# Designing a nanobody against a peptidase M41 domain-containing protein

The target, a peptidase M41 domain-containing protein from Actinomycetes: MTDRIRACAEHEAGHAVVARALGYHVHTIHVGQDGSGYTAWDYSRAPHDHRAAITAAGDVAARTLGTTPYLDLACDDLARFEADHGLEALWSANRLAERLLTLHKTAVFRLASRLTEHRTLTFP

The starting nanobody, numbered sequentially along the chain: EVQLVESGGGLVQAGGSLRLSCVASGITFGNGLVAWYRQPPGNERDWVATIRGGKLFYADSVKGRFTVSRDNAKNTLYLQMNSLEPEDTATYYCWDYRYDIWGQGTLVTVSS

This is the structural model for those sequences.
Amino acid sequence: MTDRIRACAEHEAGHAVVARALGYHVHTIHVGQDGSGYTAWDYSRAPHDHRAAITAAGDVAARTLGTTPYLDLACDDLARFEADHGLEALWSANRLAERLLTLHKTAVFRLASRLTEHRTLTFP
Amino acid sequence: EVQLVESGGGLVQAGGSLRLSCVASGITFGNGLVAWYRQPPGNERDWVATIRGGKLFYADSVKGRFTVSRDNAKNTLYLQMNSLEPEDTATYYCWDYRYDIWGQGTLVTVSS
């Protein structure tokens, strides 16, 4: 339970940090007890390459910055990524997300810790 | 050490064939997502083909000419390239999604 919550928090923090780094407002981040979660941000204002990178960012954060055992959350993101963006965009989206997460890794860890404790964060 | 090594590239005339290999060490491909990408000289890296579990996916530009396959006993990904065109000239990279790694690539040059 706690390991799954932390892994989900790191995953959702990845979405949020990359969205903010690309200039988008993040409204809410939520982590459920079952390891589910979401990050609500200004999706409709973003071009396709930004949407794809932000969508990929959860798995990238988990793979490159995770502090807990990796859980099999990647399968869900791959299905969503394929449906929304197509697999042809996957490599480029991963590259952009990884670059931004590396630049902002302290923000990812701080946000993941807050999410693990509070489960839902809302930003005005 | 986790490593992917691409090989099998070379110079070939238009209409010819090549088979590329990507051998993994330190990881097992298994049923995971593994893909071929290519980078033409002076251009961005383009998607070529993906294998995930038993499903195969191809870029429109190579569909019908290229075949991706995986031999789990040899921990090797293959790309069979037939009916090669000069536009297929590129460095070809194998990419493992789970570990987010790729090799140094193998150069394919297709002459007219």

All structures here are computed, so every effect on binding is a prediction rather than a measurement.

## The CDR2 side of the interface

Problem: What does R52T + F57P, both in CDR2, do to the starting nanobody?

Solution: Predicted affinity is lower. Neither design settles into a reliable position on the target, so contacts cannot explain the difference. The starting sequence remains the template.

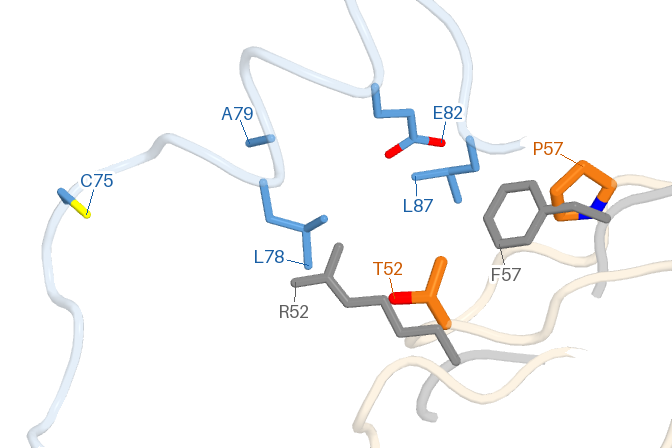
R52T + F57P near target Leu78, Ala79, Glu82 and Leu87, with old side chains gray, new ones orange and target residues blue. Only one of the repeated predictions is pictured each time, with dashes for its possible hydrogen bonds; a bond that most other predictions lack is treated as absent in the text.

Problem: How does R52W + F57Y fare at the same positions?

Solution: This variant is predicted to bind more tightly and becomes the template. A defined complex emerges: Trp52 lies against target Leu78 and Ala79, while Tyr57 rests on target Glu82 and Leu87 and hydrogen-bonds to Glu82. Aromatic rings plausibly suit this largely nonpolar patch, though the swaps share the credit.

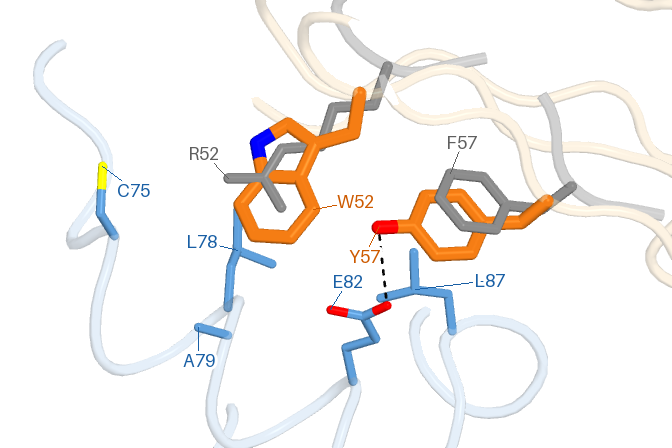
R52W + F57Y beside target Leu78, Ala79, Glu82 and Leu87.

## The loops around the target's leucines

Problem: What follows from L33A + Y97Q, in CDR1 and CDR3?

Solution: Predicted affinity is far lower. In the template, Leu33 touches target Leu78, Leu87 and Leu90, while Tyr97 meets Leu78 and Leu90 and both touches and hydrogen-bonds to target Asp59. The variant has no dependable placement, perhaps because both swaps strip away hydrophobic surface.

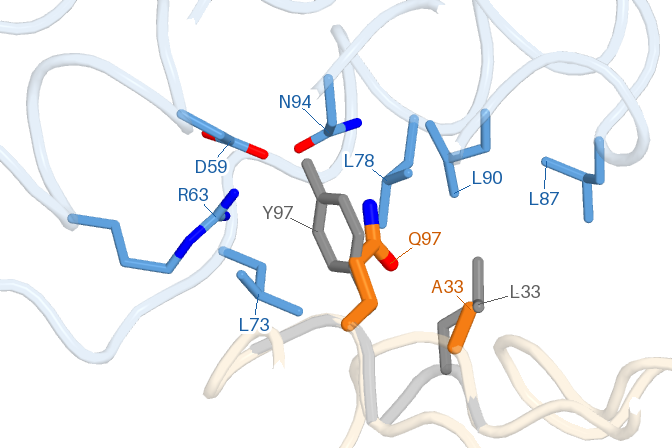
L33A + Y97Q, overlaid on the earlier design's pose, near target Asp59, Leu78, Leu87 and Leu90.

Problem: What about Y97A alone?

Solution: It is expected to hurt greatly. Alanine has neither a ring to cover the target's leucines nor a hydroxyl for Asp59, and losing this one side chain leaves the complex uncertain.

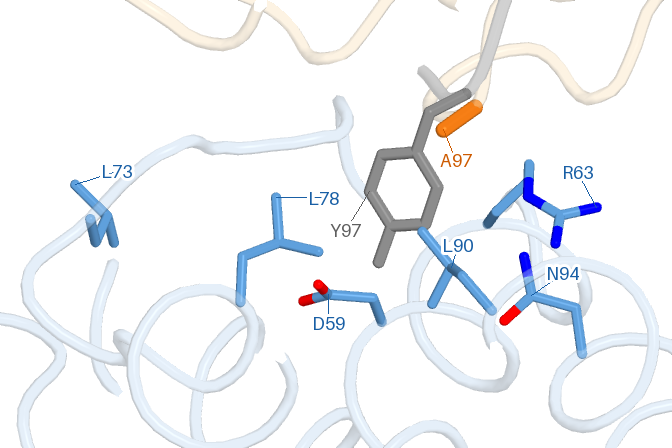
Y97A near target Asp59, Leu78 and Leu90.

Problem: How does T50K in CDR2 compare with the template?

Solution: The variant is predicted to bind far more weakly. Thr50 only grazes target Leu87, yet lysine here yields no convincing complex. A long, charged side chain may fit poorly beside that leucine.

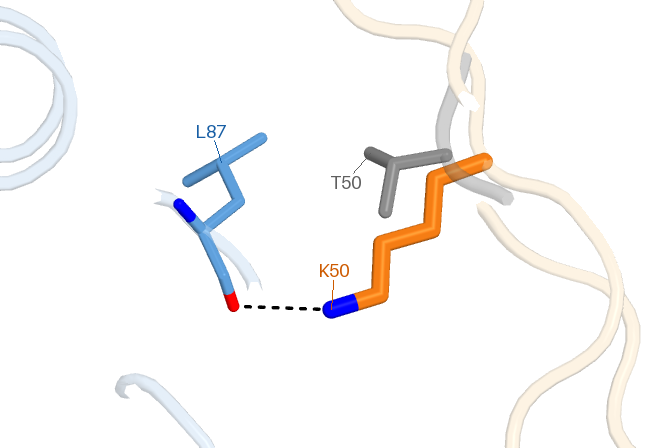
T50K beside target Leu87.

Problem: What does W52E do?

Solution: Predicted affinity is much lower, and the binding arrangement becomes unclear. Glutamate probably cannot replace the broad ring over target Leu78 and Ala79, and its charge may clash with nearby target Glu82.

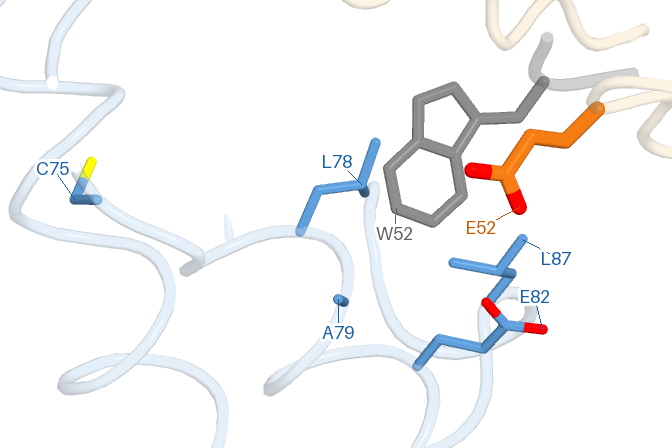
W52E near target Leu78, Ala79 and Glu82.

Problem: What is the effect of L33F in CDR1?

Solution: It is expected to help, and Phe33 joins the template. It touches the same target residues as leucine did, Leu78, Leu87 and Leu90, presumably filling the space more fully. Binder Trp47 and Thr50 now sit against target Leu87, and binder Trp95 reaches target Asn94, although Tyr57 loses its hydrogen bond to Glu82.

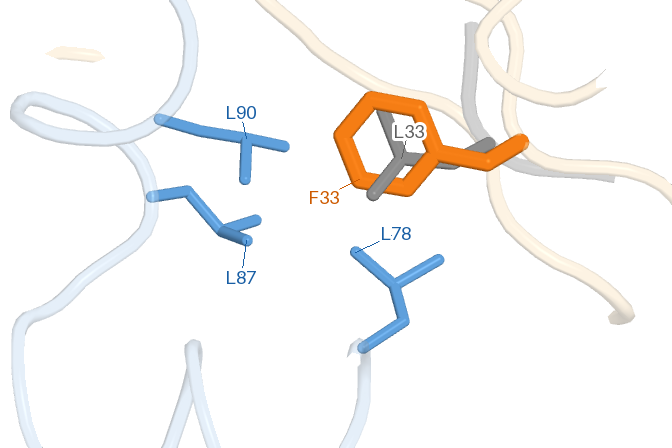
L33F among target Leu78, Leu87 and Leu90.

Problem: How does the new template respond to Y97T?

Solution: Predicted affinity is far lower, with no well-defined complex. Here Tyr97 makes a backbone hydrogen bond to target Arg63 alongside its earlier contacts. Threonine keeps a hydroxyl but is probably too short to span target Asp59 and the leucines.

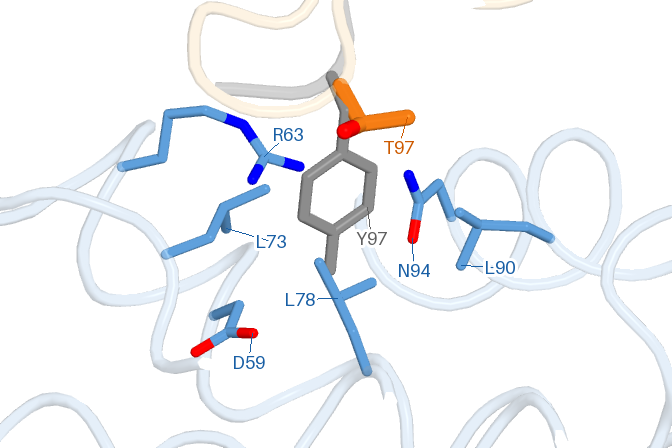
Y97T near target Asp59, Arg63, Leu78 and Leu90.

Problem: What happens with F33L + W52Y?

Solution: The pair is expected to hurt badly. Leu33 still meets the target's leucines, but Tyr52 covers only target Leu78, giving up Ala79. Binder Arg45, Trp47 and Trp95 lose contact with target Trp91, Leu87 and Asn94 respectively, while Tyr57 regains its bond to Glu82. That bond evidently does not offset the reduced packing.

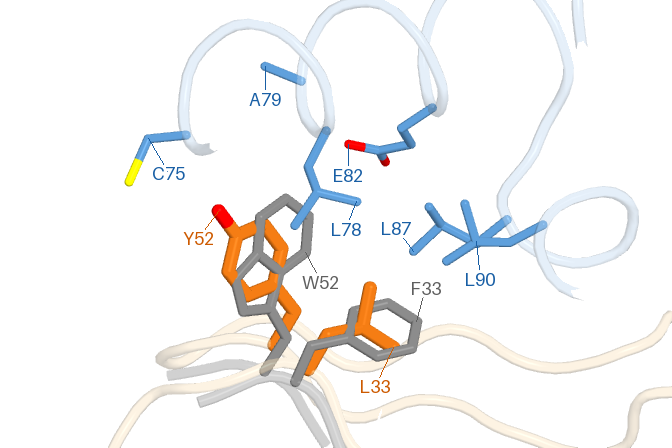
F33L + W52Y near target Leu78, Ala79, Leu87 and Leu90.

## CDR3 and the target's charged residues

Problem: Where does W95Y + D100N, both in CDR3, leave binding?

Solution: The variant is predicted to bind much more weakly and cannot be placed reliably. In the template, Trp95 covers target Leu90, Trp91 and Asn94. Asp100 forms salt bridges with target Arg63 and Arg95 but lies near the like-charged Glu98. The smaller ring, the lost charge or both could be responsible.

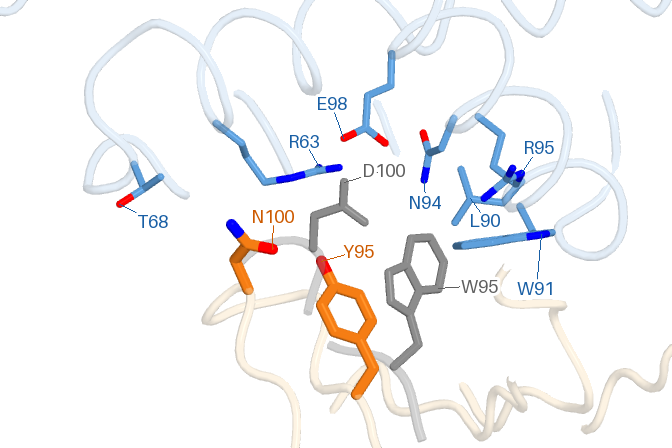
W95Y + D100N near target Arg63, Leu90, Trp91, Asn94, Arg95 and Glu98.

Problem: And W52R + D100N?

Solution: Predicted affinity is far lower, and the model finds no clear fit. Arginine brings charge to where Trp52 covered target Leu78 and Ala79, a likely mismatch, but the accompanying swap prevents firm blame.

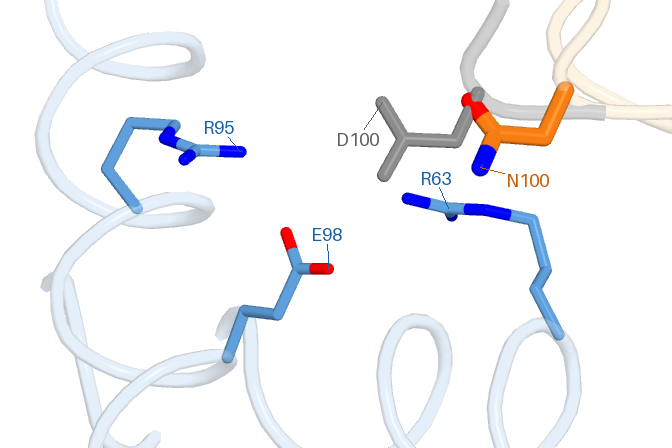
D100N near target Arg63, Arg95 and Glu98.

Problem: How does Y97I fare?

Solution: It is expected to hurt severely, leaving the nanobody's position unresolved. Isoleucine is hydrophobic but lacks tyrosine's flat ring and its hydroxyl for target Asp59, so nonpolar character alone seems insufficient.

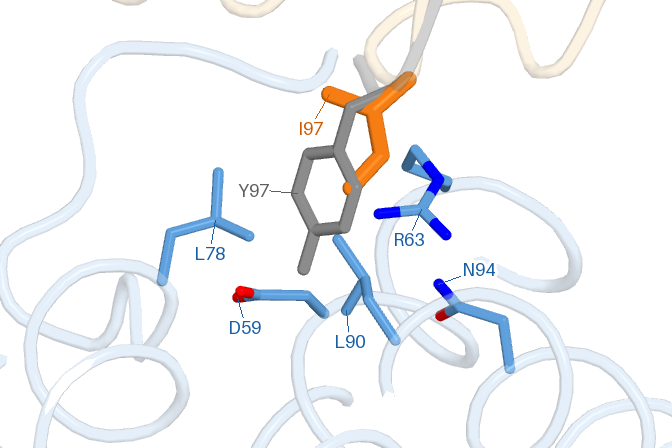
Y97I near target Asp59, Leu78 and Leu90.

Problem: What comes of G32K in CDR1 combined with a CDR3 swap, G32K + D100N?

Solution: Predicted affinity is higher, and both swaps enter the template. Gly32 had no consistent partner, whereas Lys32 forms a salt bridge with target Asp72. Asn100 still touches target Arg63, shedding both the salt bridges and the repulsion from Glu98. Binder Arg45 and Trp95 lose contact with target Trp91 and Asn94 respectively. Neither swap is isolated, but Asn100 is tolerable here, which points suspicion toward W95Y and W52R in the earlier pairs.

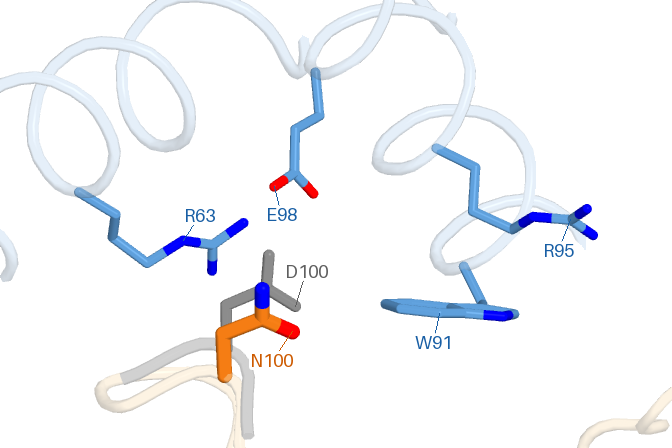
D100N beside target Arg63, Arg95 and Glu98.

## The aromatic contacts of CDR2 and CDR3

Problem: What does T50P + Y57I do?

Solution: This variant is predicted to bind far more weakly, with no trustworthy placement. Thr50 contacted target Leu87, and Tyr57 lay across Glu82 and Leu87. Proline may distort the backbone, while isoleucine offers no flat ring.

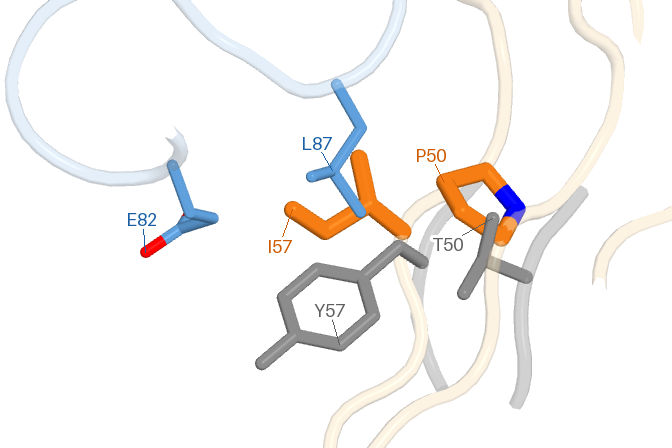
T50P + Y57I, overlaid on the earlier design's pose, near target Glu82 and Leu87.

Problem: How does W52F + Y97R compare?

Solution: Predicted affinity is much lower, and the complex is poorly defined. Phenylalanine offers less surface to target Leu78 and Ala79. Arginine could in principle pair with target Asp59, but would put positive charge near Arg63 and the leucines.

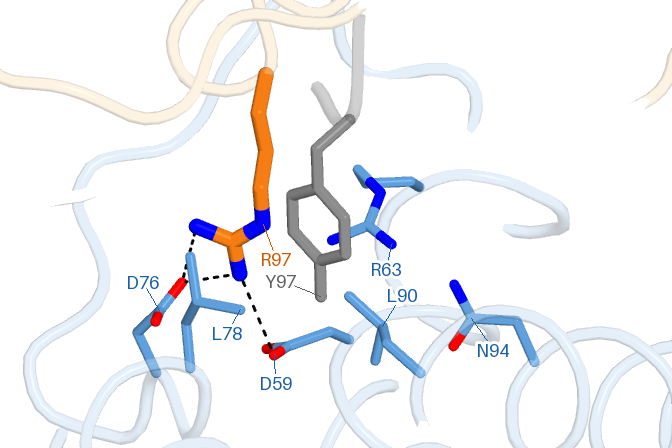
Y97R near target Asp59, Arg63, Leu78 and Leu90.

Problem: What is the result of Y57W + Y97W?

Solution: The pair is expected to hurt. Trp57 keeps contact with target Glu82 and Leu87 and adds a hydrogen bond to Glu82. Trp97 touches target Asp59, Arg63 and Leu78 and retains the backbone bond to Arg63, but loses the Asp59 hydrogen bond and the Leu90 contact. Those losses may outweigh the gains.

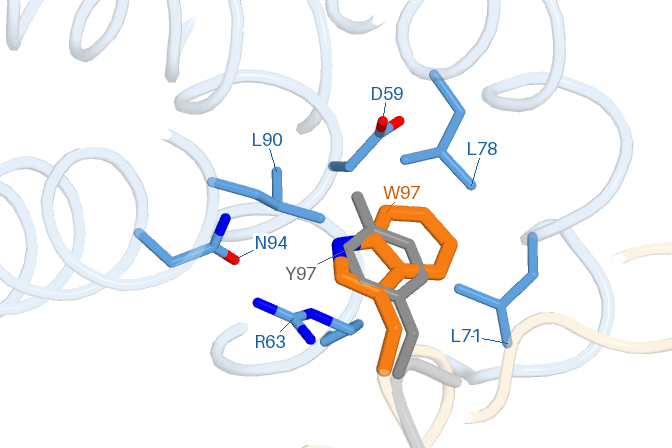
Y97W near target Asp59, Arg63, Leu78 and Leu90.

Problem: What about Y57R + Y97F?

Solution: Predicted affinity is far lower, with no clear binding arrangement. Phe97 lacks the hydroxyl for target Asp59, and Arg57 replaces the ring over target Glu82 and Leu87. Either change could be the cause.

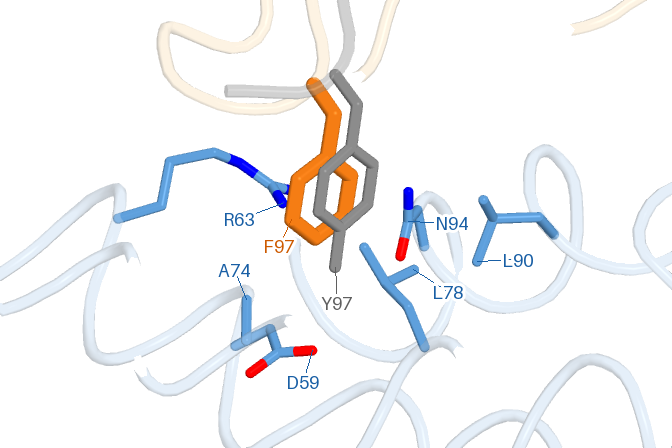
Y97F near target Asp59, Leu78 and Leu90.

Problem: How does N31L + W52F, in CDR1 and CDR2, turn out?

Solution: It is predicted to bind far more weakly, and its position is uncertain. Asn31 had no regular target contact, so the smaller ring against target Leu78 and Ala79 is the likelier cause, though leucine could also disturb CDR1.

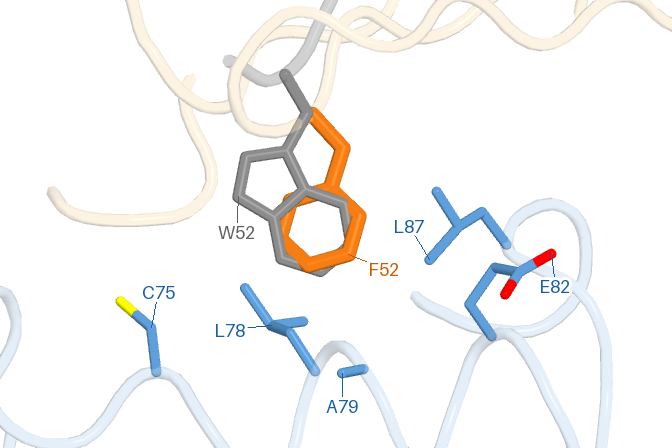
W52F near target Leu78 and Ala79.

## What the target asks of a binder

The best design carries G32K + L33F + R52W + F57Y + D100N. Its predicted affinity is far higher than the start's, and its modelled interface is moderately confident.

Its sequence: EVQLVESGGGLVQAGGSLRLSCVASGITFGNKFVAWYRQPPGNERDWVATIWGGKLYYADSVKGRFTVSRDNAKNTLYLQMNSLEPEDTATYYCWDYRYNIWGQGTLVTVSS

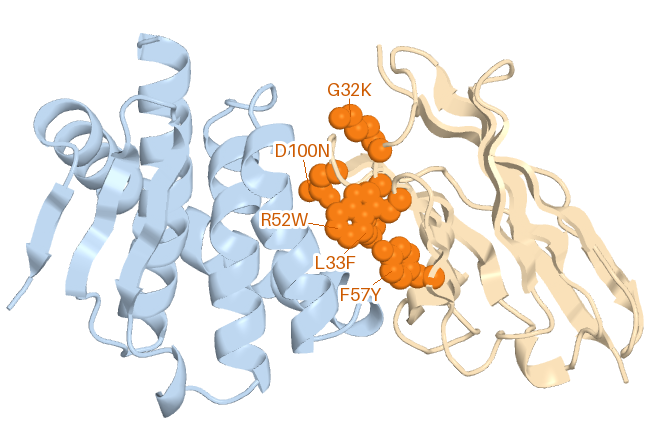
The final complex, with the target pale blue, the binder pale orange and side chains that differ from the start as orange spheres.

The predictions favor aromatic cover for the target's helical patch of Leu78, Ala79, Leu87, Leu90 and Trp91. On the binder, that means phenylalanine at 33, tryptophan at 52 and Tyr97, which combines leucine packing with a hydrogen bond to target Asp59. Tyr57 and Trp95 also appear worth keeping, although they were changed only in pairs. From the framework, Trp47 meets target Leu87 and Glu88, while Tyr37 and Trp102 flank target Trp91.

Binder charge seems best placed at the edges, with Lys32 facing target Asp72 and framework Glu44 facing target Arg95. Neutral Asn100 is acceptable, at least alongside Lys32.

The predictions argue against charged or smaller side chains at binder position 52, lysine or possibly proline in place of the compact Thr50, and every replacement tried for Tyr97.